Interviewer: What chemical problem does this site pose?

Designer: The target, a winged helix DNA-binding domain-containing protein from Actinomycetes, presents a strand edge with backbone groups available for hydrogen bonding, surrounded by tryptophans, leucines and charged side chains. A binder has to cover the greasy surfaces without leaving buried polar groups unpartnered. All structures and outcomes here are computed predictions, untested by experiment.

Interviewer: The target sequence is: MTTSDLSGGETLGDPATQRDPIFETGPRLALCALLQGANWVEFATTRDLIGISDSAVSKHSRTLEEAGYLEIRKGAVGRRPRTWLRLTPSGRTALNGHLTWLTSLRHAVDETTERAPSGDSR

The starting minibinder, 84 residues long, is: PEVKRKKLSKNMTLQLTFDDKEKTTLVEIIGKNGKISVPQMMERARAVHEFFEREKIPHDVFFSLSGVSVVPEDEAEPLNPINL

Modelled complex:
Amino acid sequence: MTTSDLSGGETLGDPATQRDPIFETGPRLALCALLQGANWVEFATTRDLIGISDSAVSKHSRTLEEAGYLEIRKGAVGRRPRTWLRLTPSGRTALNGHLTWLTSLRHAVDETTERAPSGDSR
Amino acid sequence: PEVKRKKLSKNMTLQLTFDDKEKTTLVEIIGKNGKISVPQMMERARAVHEFFEREKIPHDVFFSLSGVSVVPEDEAEPLNPINL
């Protein structure tokens, strides 16, 4: 059951254009996109902005941390301890690569529909 | 730590907490039933990040919201400009 893509397909793409299945879960992609636009973001803030539960943010952040894409920092800021999330450099690169890969799919679709009538238009 | 507050809208306050010892800045939007859209928040976070990058201020910036509801852009409160 892993025979569909036997190649090192992950190595075919430049890291800047490589599909990464870790981002193919909607909430996880949203979390990463939110973090890409910022430095450290509080766990509770990501939960509220994405509109998912504490346990969901915890699960997705742990998955990203285990892949080396996200950092978790705990510390008191102000009067209470808080948990902060940030993408690592490799996480930012991987996210950008995935988004670029998606853009390339859109361009391929556009070219199919735009260039199809080559004998018709001049 | 030095704390500065600026009214962001009728129901929301922007609070900056500077910690010279840790070289960090905590950026908080604190509201009492404040209403903000995701684009508004992302644009503000980006503007703060760009400012710190340009001025070479300590760059560990921490962002937090409390007392704020995320709403569509047409339901969000108008925001004052962020001036340091």

How do they meet?

Designer: The binder's fifth strand pairs with the target's Trp40 and Glu42 through the backbones of Val61 and Phe63. Its third strand reaches the target's Val77, Arg82 and Trp84, while its first helix and sixth strand meet the target's Leu49. Each step is compared with the incumbent, the best design so far.

Interviewer: Does F62I make this binder stickier to the target?

Designer: No, it is predicted to be far less sticky. The binder's Phe62 rests against the target's Trp40, Arg73 and Trp84, and with isoleucine no reliable bound arrangement emerges. A branched aliphatic group probably cannot replace a flat ring among those side chains.

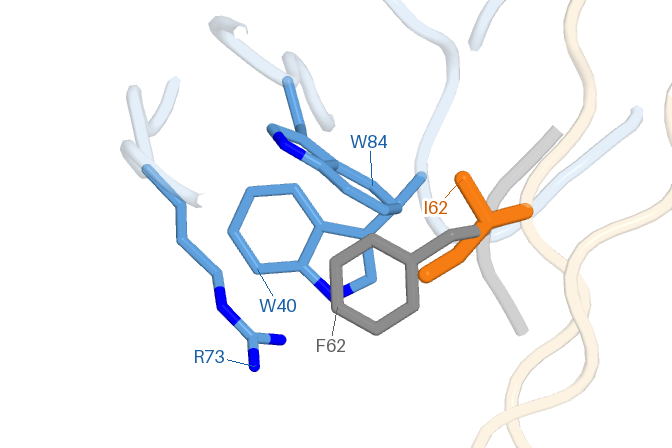
F62I beside target Trp40, Arg73 and Trp84, with the old side chain gray, the new one orange and target residues blue. Throughout, dashed lines are the polar contacts of just the one model drawn; some don't hold up in repeat predictions, and the text doesn't count them.

Interviewer: Do V38M, S64Y and V70L together weaken or strengthen binding?

Designer: They weaken predicted binding greatly. Met38, on the binder's helix, gains contact with target Leu34, and binder Leu70 still meets target Leu49. Tyr64, however, lacks the serine's hydrogen bonds to target Glu42 and Arg82, and binder Glu28 loses its salt bridge to that arginine. This step alone cannot apportion the blame.

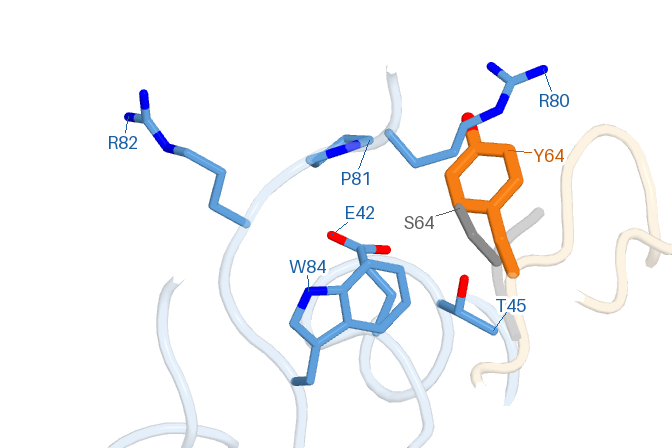
S64Y with target Glu42, Thr45, Arg82 and Trp84.

Interviewer: Is binding lower or higher after H59S, F63S and V70R?

Designer: Much lower, the prediction says, with no dependable placement of the binder. Its loop residue His59 has no steady contact to lose, but Phe63 lies against target Thr45 and Val70 against target Leu49. Making either hydrophobic position polar could be costly.

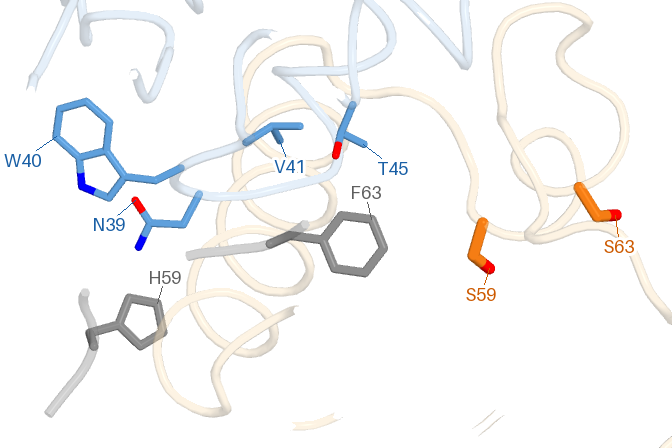
F63S and H59S superimposed on the incumbent's pose, with target Asn39, Trp40, Val41 and Thr45.

Interviewer: Would H59Q count as an affinity-maturing mutation?

Designer: No, computed affinity stays about flat. Neither histidine nor glutamine engages the target consistently from this loop, and the starting design remains the incumbent.

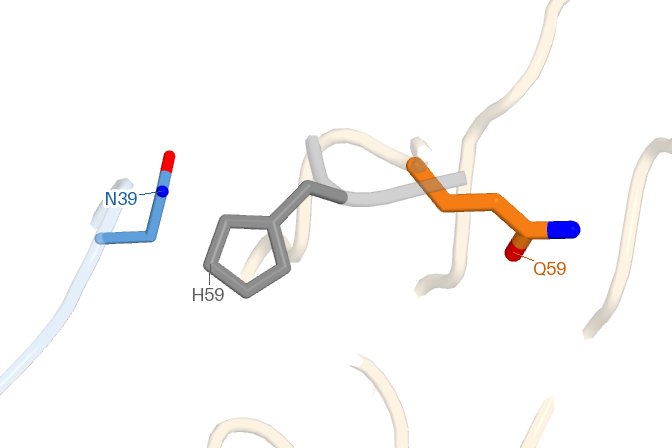
H59Q near target Asn39.

Interviewer: Give a verdict on F62V: tighter, looser or the same?

Designer: Far looser, as modelled. The ring's contacts with target Trp40, Arg73 and Trp84 give way to an uncertain complex. Like isoleucine, valine suits a strand and is hydrophobic, but those properties appear insufficient here.

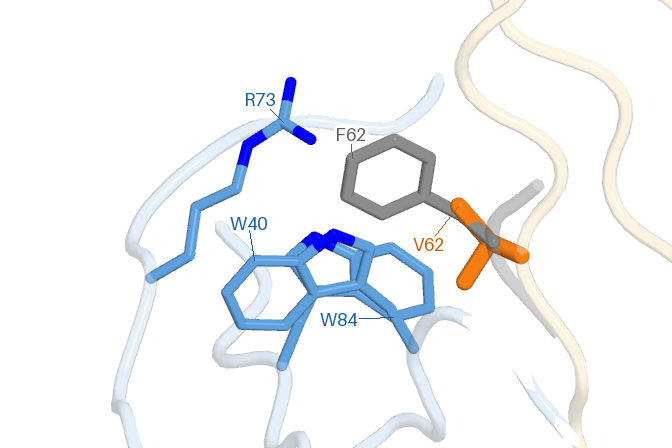
F62V with target Trp40, Arg73 and Trp84.

Interviewer: Does M42F make the binder stickier?

Designer: No, it is expected to be about equally sticky. Met42, on the binder's helix, has no steady partner, whereas phenylalanine reaches target Leu34 and Gly37, and binder Asp60 gains contact with target Trp40. The added contacts bring no clear benefit, so the mutation is not kept.

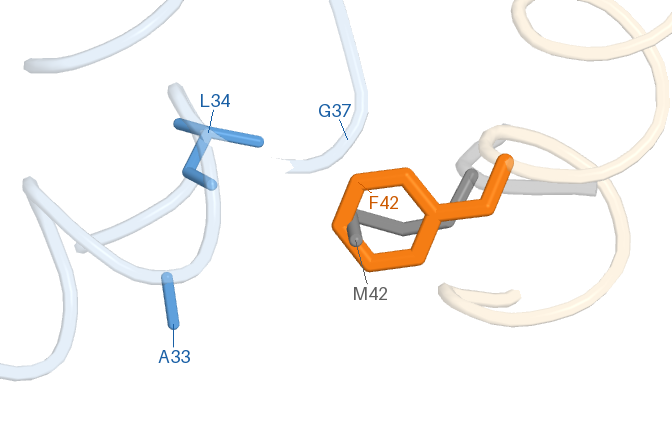
M42F with target Ala33, Leu34 and Gly37.

Interviewer: Does S64Y alone weaken or strengthen binding?

Designer: It weakens predicted binding. Tyrosine lies against target Glu42, Arg82 and Trp84 and still hydrogen-bonds to Arg82. But the serine's hydrogen bond to Glu42 goes, as does the salt bridge from binder Glu28. The larger side chain may disturb that neighbouring charge pair.

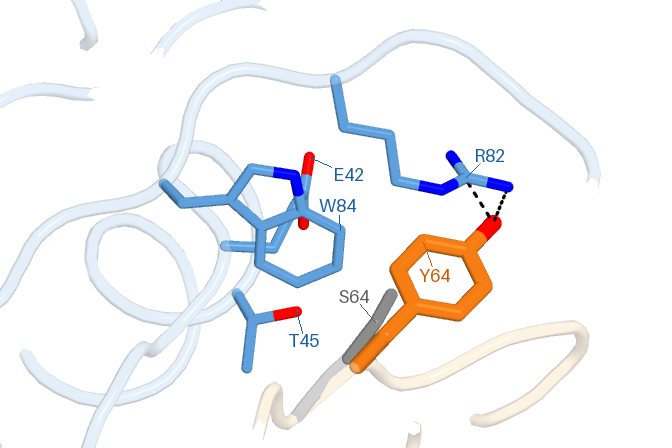
S64Y among target Glu42, Thr45, Arg82 and Trp84.

Interviewer: Is binding lower or higher after S64N?

Designer: Much lower in the prediction. Asparagine hydrogen-bonds to target Thr45 instead of Glu42 and Arg82, and binder Glu28 again loses its salt bridge, although binder Asp60 gains a hydrogen bond to target Asn39. Polarity alone seems a poor guide to what fits here.

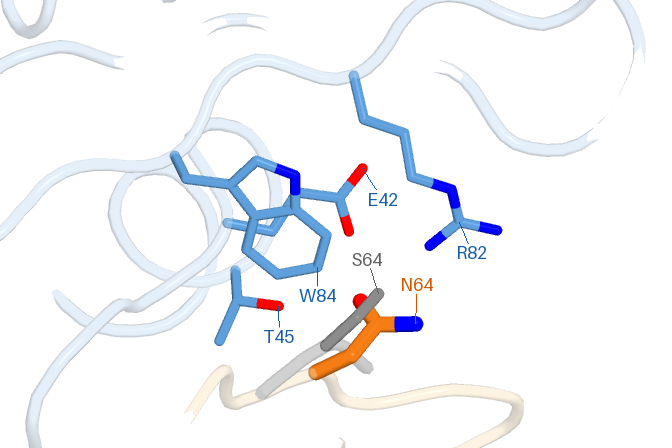
S64N with target Glu42, Thr45, Arg82 and Trp84.

Interviewer: Would F62K mature affinity?

Designer: No, it sharply erodes computed affinity. Lysine still touches target Trp40 and Trp84 but loses the phenylalanine's contact with Arg73. It lacks a ring's broad face, and its positive charge is probably unwelcome beside an arginine.

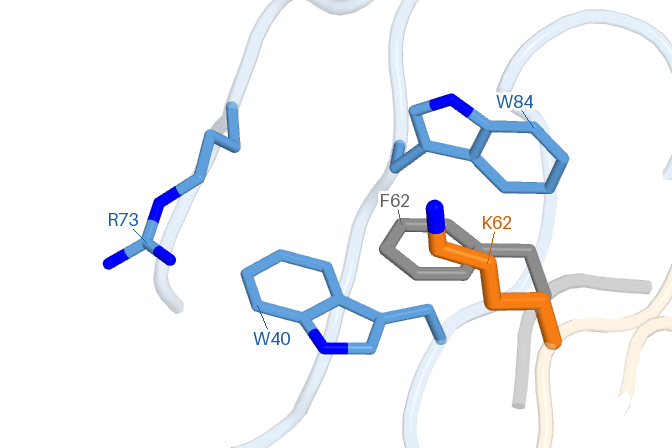
F62K with target Trp40, Arg73 and Trp84.

Interviewer: Your verdict on F63R: tighter, looser or the same?

Designer: Far looser by prediction, with no trustworthy docking. The binder's Phe63 pairs its backbone with target Trp40 and Glu42 while contacting Thr45. Arginine could in principle make the same backbone bonds, which suggests that the side chain helps hold the pairing in place.

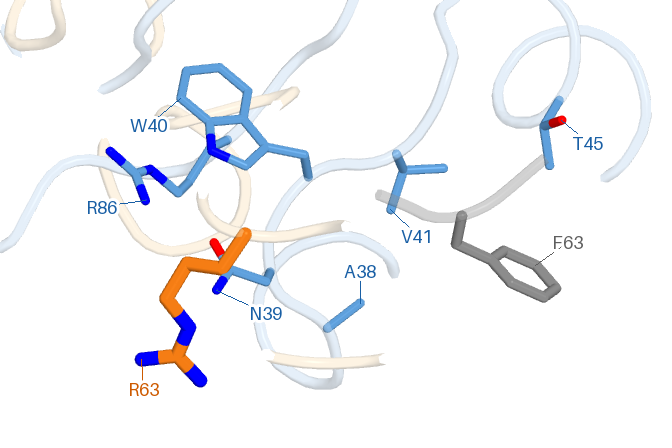
F63R superimposed on the incumbent's pose, with target Ala38, Trp40, Val41 and Thr45.

Interviewer: Does S64F make the binder stickier?

Designer: No, it is modelled as much less sticky. The ring contacts target Glu42, Arg82 and Trp84 but cannot replace the serine's hydrogen bonds. Binder Glu28 loses its salt bridge, as it does with tyrosine and asparagine, pointing to limited room at position 64.

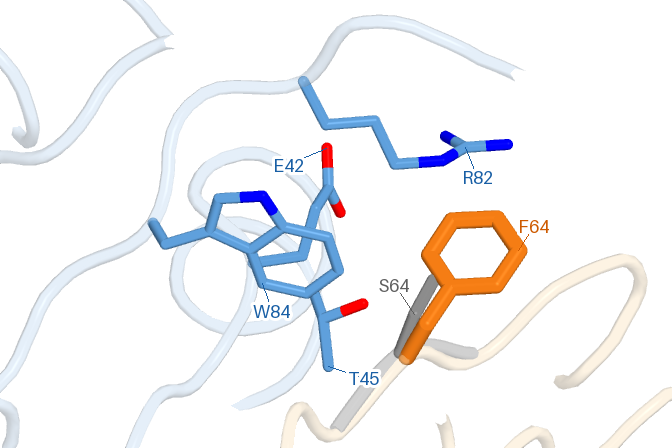
S64F with target Glu42, Thr45, Arg82 and Trp84.

Interviewer: Do E28D, D60P and F63Y weaken or strengthen binding?

Designer: Together they greatly weaken predicted binding. The shorter Asp28 pairs with target Arg79 instead of Arg82, and binder Leu26 loses target Val77. Tyr63 preserves the backbone pairing but rests on target Ala38 and Val41 rather than Thr45. Pro60, like the aspartate, only grazes the target, though proline can distort a strand. The individual effects cannot be separated.

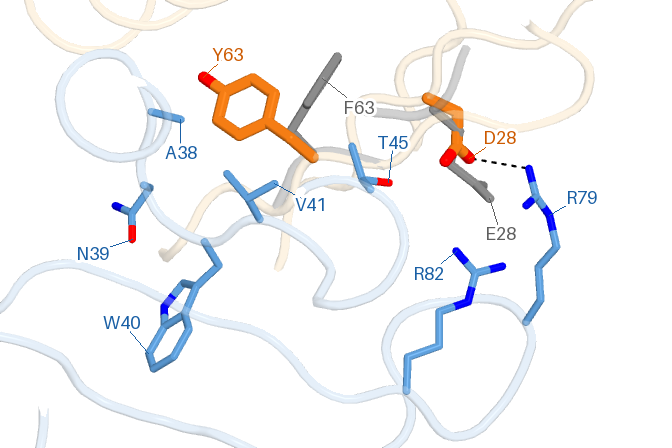
F63Y and E28D with target Ala38, Val41, Thr45, Arg79 and Arg82.

Interviewer: Is binding lower or higher after E28P?

Designer: Computed binding is far lower, and the binder's placement becomes unreliable. Proline removes the charge that pairs with target Arg82, along with a backbone hydrogen-bond donor in the binder's third strand. Either loss might be responsible.

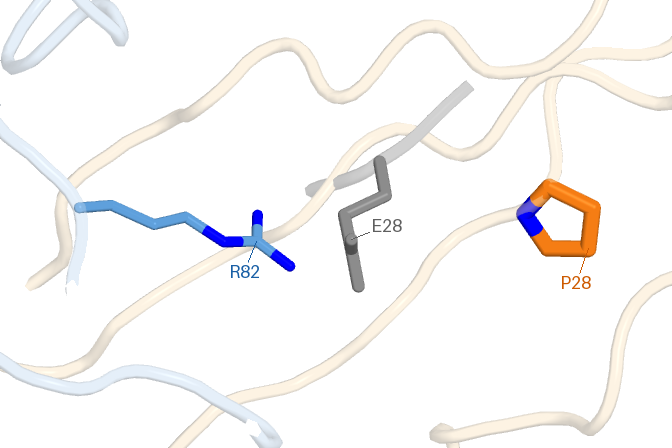
E28P superimposed on the incumbent's pose, with target Arg82.

Interviewer: Would D60T be considered affinity-maturing?

Designer: No, predicted affinity is essentially flat. The binder's Asp60 only brushes target Asn39, Trp40, Arg73 and Arg86, and threonine is similarly peripheral, skimming Asn39 and Trp40. The starting design is still the incumbent.

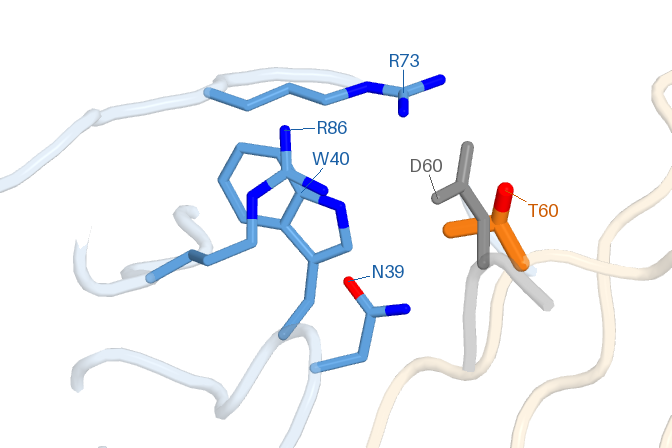
D60T with target Asn39, Trp40, Arg73 and Arg86.

Interviewer: And the verdict on E43R: tighter, looser or the same?

Designer: Tighter in the prediction, so this becomes the incumbent. Neither side chain at this helix position steadily touches the target. Elsewhere, binder Arg46, His49 and Asp60 gain contacts with target Gly37, Asn39 and Trp40, respectively. The charge reversal may alter how the helix settles, but no direct contact explains it.

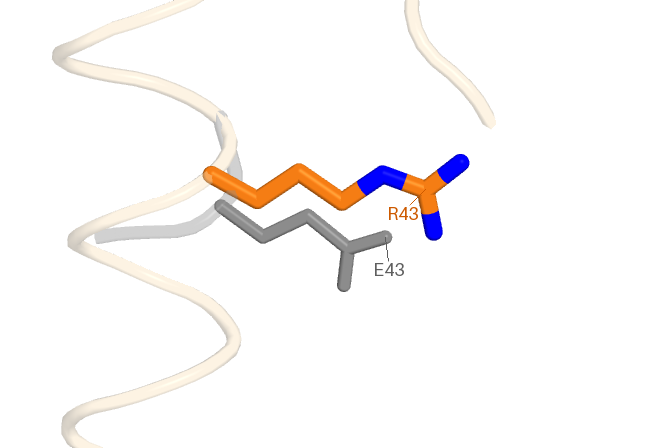
E43R, with no target residue close enough to be drawn.

Interviewer: Do V61L, S64A and S66D make that incumbent stickier?

Designer: Yes, it is predicted to be stickier, and all three fifth-strand mutations are carried forward with E43R. Leu61 keeps the backbone pairing with target Trp40, though not the bond to Asn39. Ala64 gives up the serine's hydrogen bonds but stays against target Glu42 and Trp84. Where Ser66 has no steady partner, Asp66 forms salt bridges with target Arg79 and Arg80.

Binder Val38 and Val70 also gain target Leu49 and Asp48, respectively, while binder Arg46 loses target Gly37 and binder Asp60 loses its packing with target Trp40 and its salt bridge to Arg86. Matching the basic loop with an acid is a plausible benefit, but no mutation is isolated here.

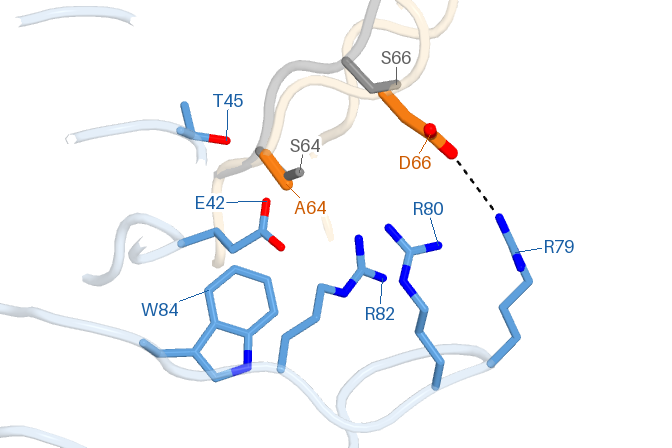
S64A and S66D with target Glu42, Arg79, Arg80, Arg82 and Trp84.

Interviewer: Do M42F, D60F and F63W weaken or strengthen binding?

Designer: They weaken modelled binding severely, leaving no convincing complex. In the incumbent, Met42 touches target Leu34, Asp60 is peripheral, and Phe63 sits against target Ala38 within the strand pairing. Three larger side chains may overcrowd the interface, though none can be singled out.

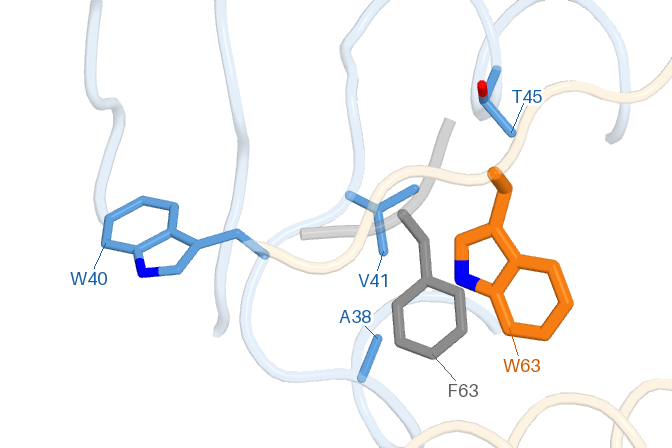
F63W with target Ala38, Trp40, Val41 and Thr45.

Interviewer: Is binding lower or higher after F63R on this incumbent?

Designer: Again it is predicted to be much lower. Arginine loses the contact with target Ala38 and the backbone pairing, merely skimming Glu42, Thr45 and Trp84. Binder Leu26, Glu28 and Phe62 also lose target Val77, Arg82 and Arg73, respectively, suggesting that Phe63 helps seat the wider interface.

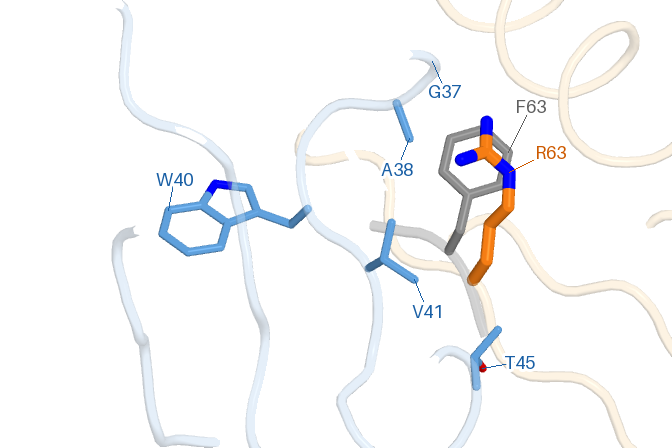
F63R with target Gly37, Ala38, Trp40, Val41 and Thr45.

Interviewer: Would M41F be an affinity-maturing mutation?

Designer: Yes, it matures predicted affinity and is kept. Met41, on the binder's helix, contacts target Leu49, while phenylalanine spans both Leu34 and Leu49. Binder Met42 and Ala45 also gain target Gly37 and Ala38, respectively. The broad ring probably fills this hydrophobic patch more completely.

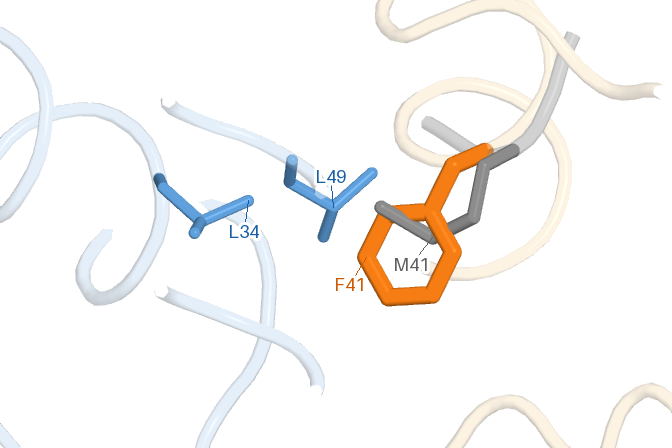
M41F with target Leu34 and Leu49.

Interviewer: Which design comes out best overall?

Designer: The one carrying M41F, E43R, V61L, S64A and S66D. It is predicted to bind far better than the start, with a confidently modelled interface. Its sequence is: PEVKRKKLSKNMTLQLTFDDKEKTTLVEIIGKNGKISVPQFMRRARAVHEFFEREKIPHDLFFALDGVSVVPEDEAEPLNPINL

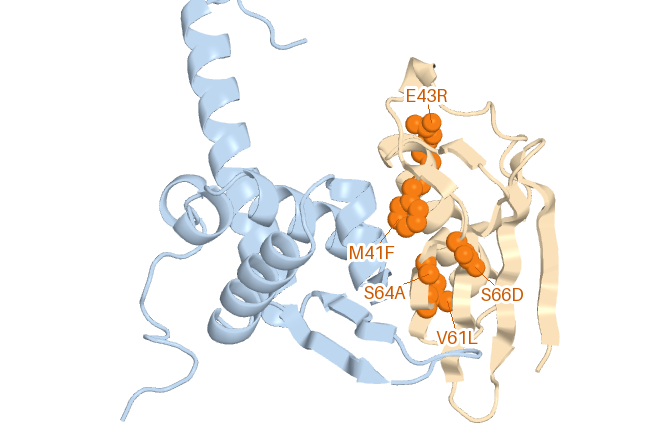
The final complex, with the target pale blue, the binder pale orange and side chains that differ from the start as orange spheres.

Interviewer: So what does this target want from a binder?

Designer: The predictions favor a strand that pairs with target Trp40 and Glu42 through binder positions 61 and 63, with phenylalanine at both 62 and 63. They favor a small residue at 64, where serine's hydroxyl appears dispensable, at least alongside Leu61 and Asp66. Acids face the target's arginines: binder Glu28 meets Arg82, and Asp66, seen only in combination, meets Arg79 and Arg80. On the binder's helix, they favor Phe41 over target Leu34 and Leu49, and Arg43 for a seemingly indirect reason.

They argue against branched aliphatic residues or lysine at binder position 62, arginine at 63, larger side chains at 64 and proline at 28. Extra contacts alone do not ensure better predicted binding, and every improved variant preserves the strand pairing, its phenylalanines and the salt bridge to target Arg82.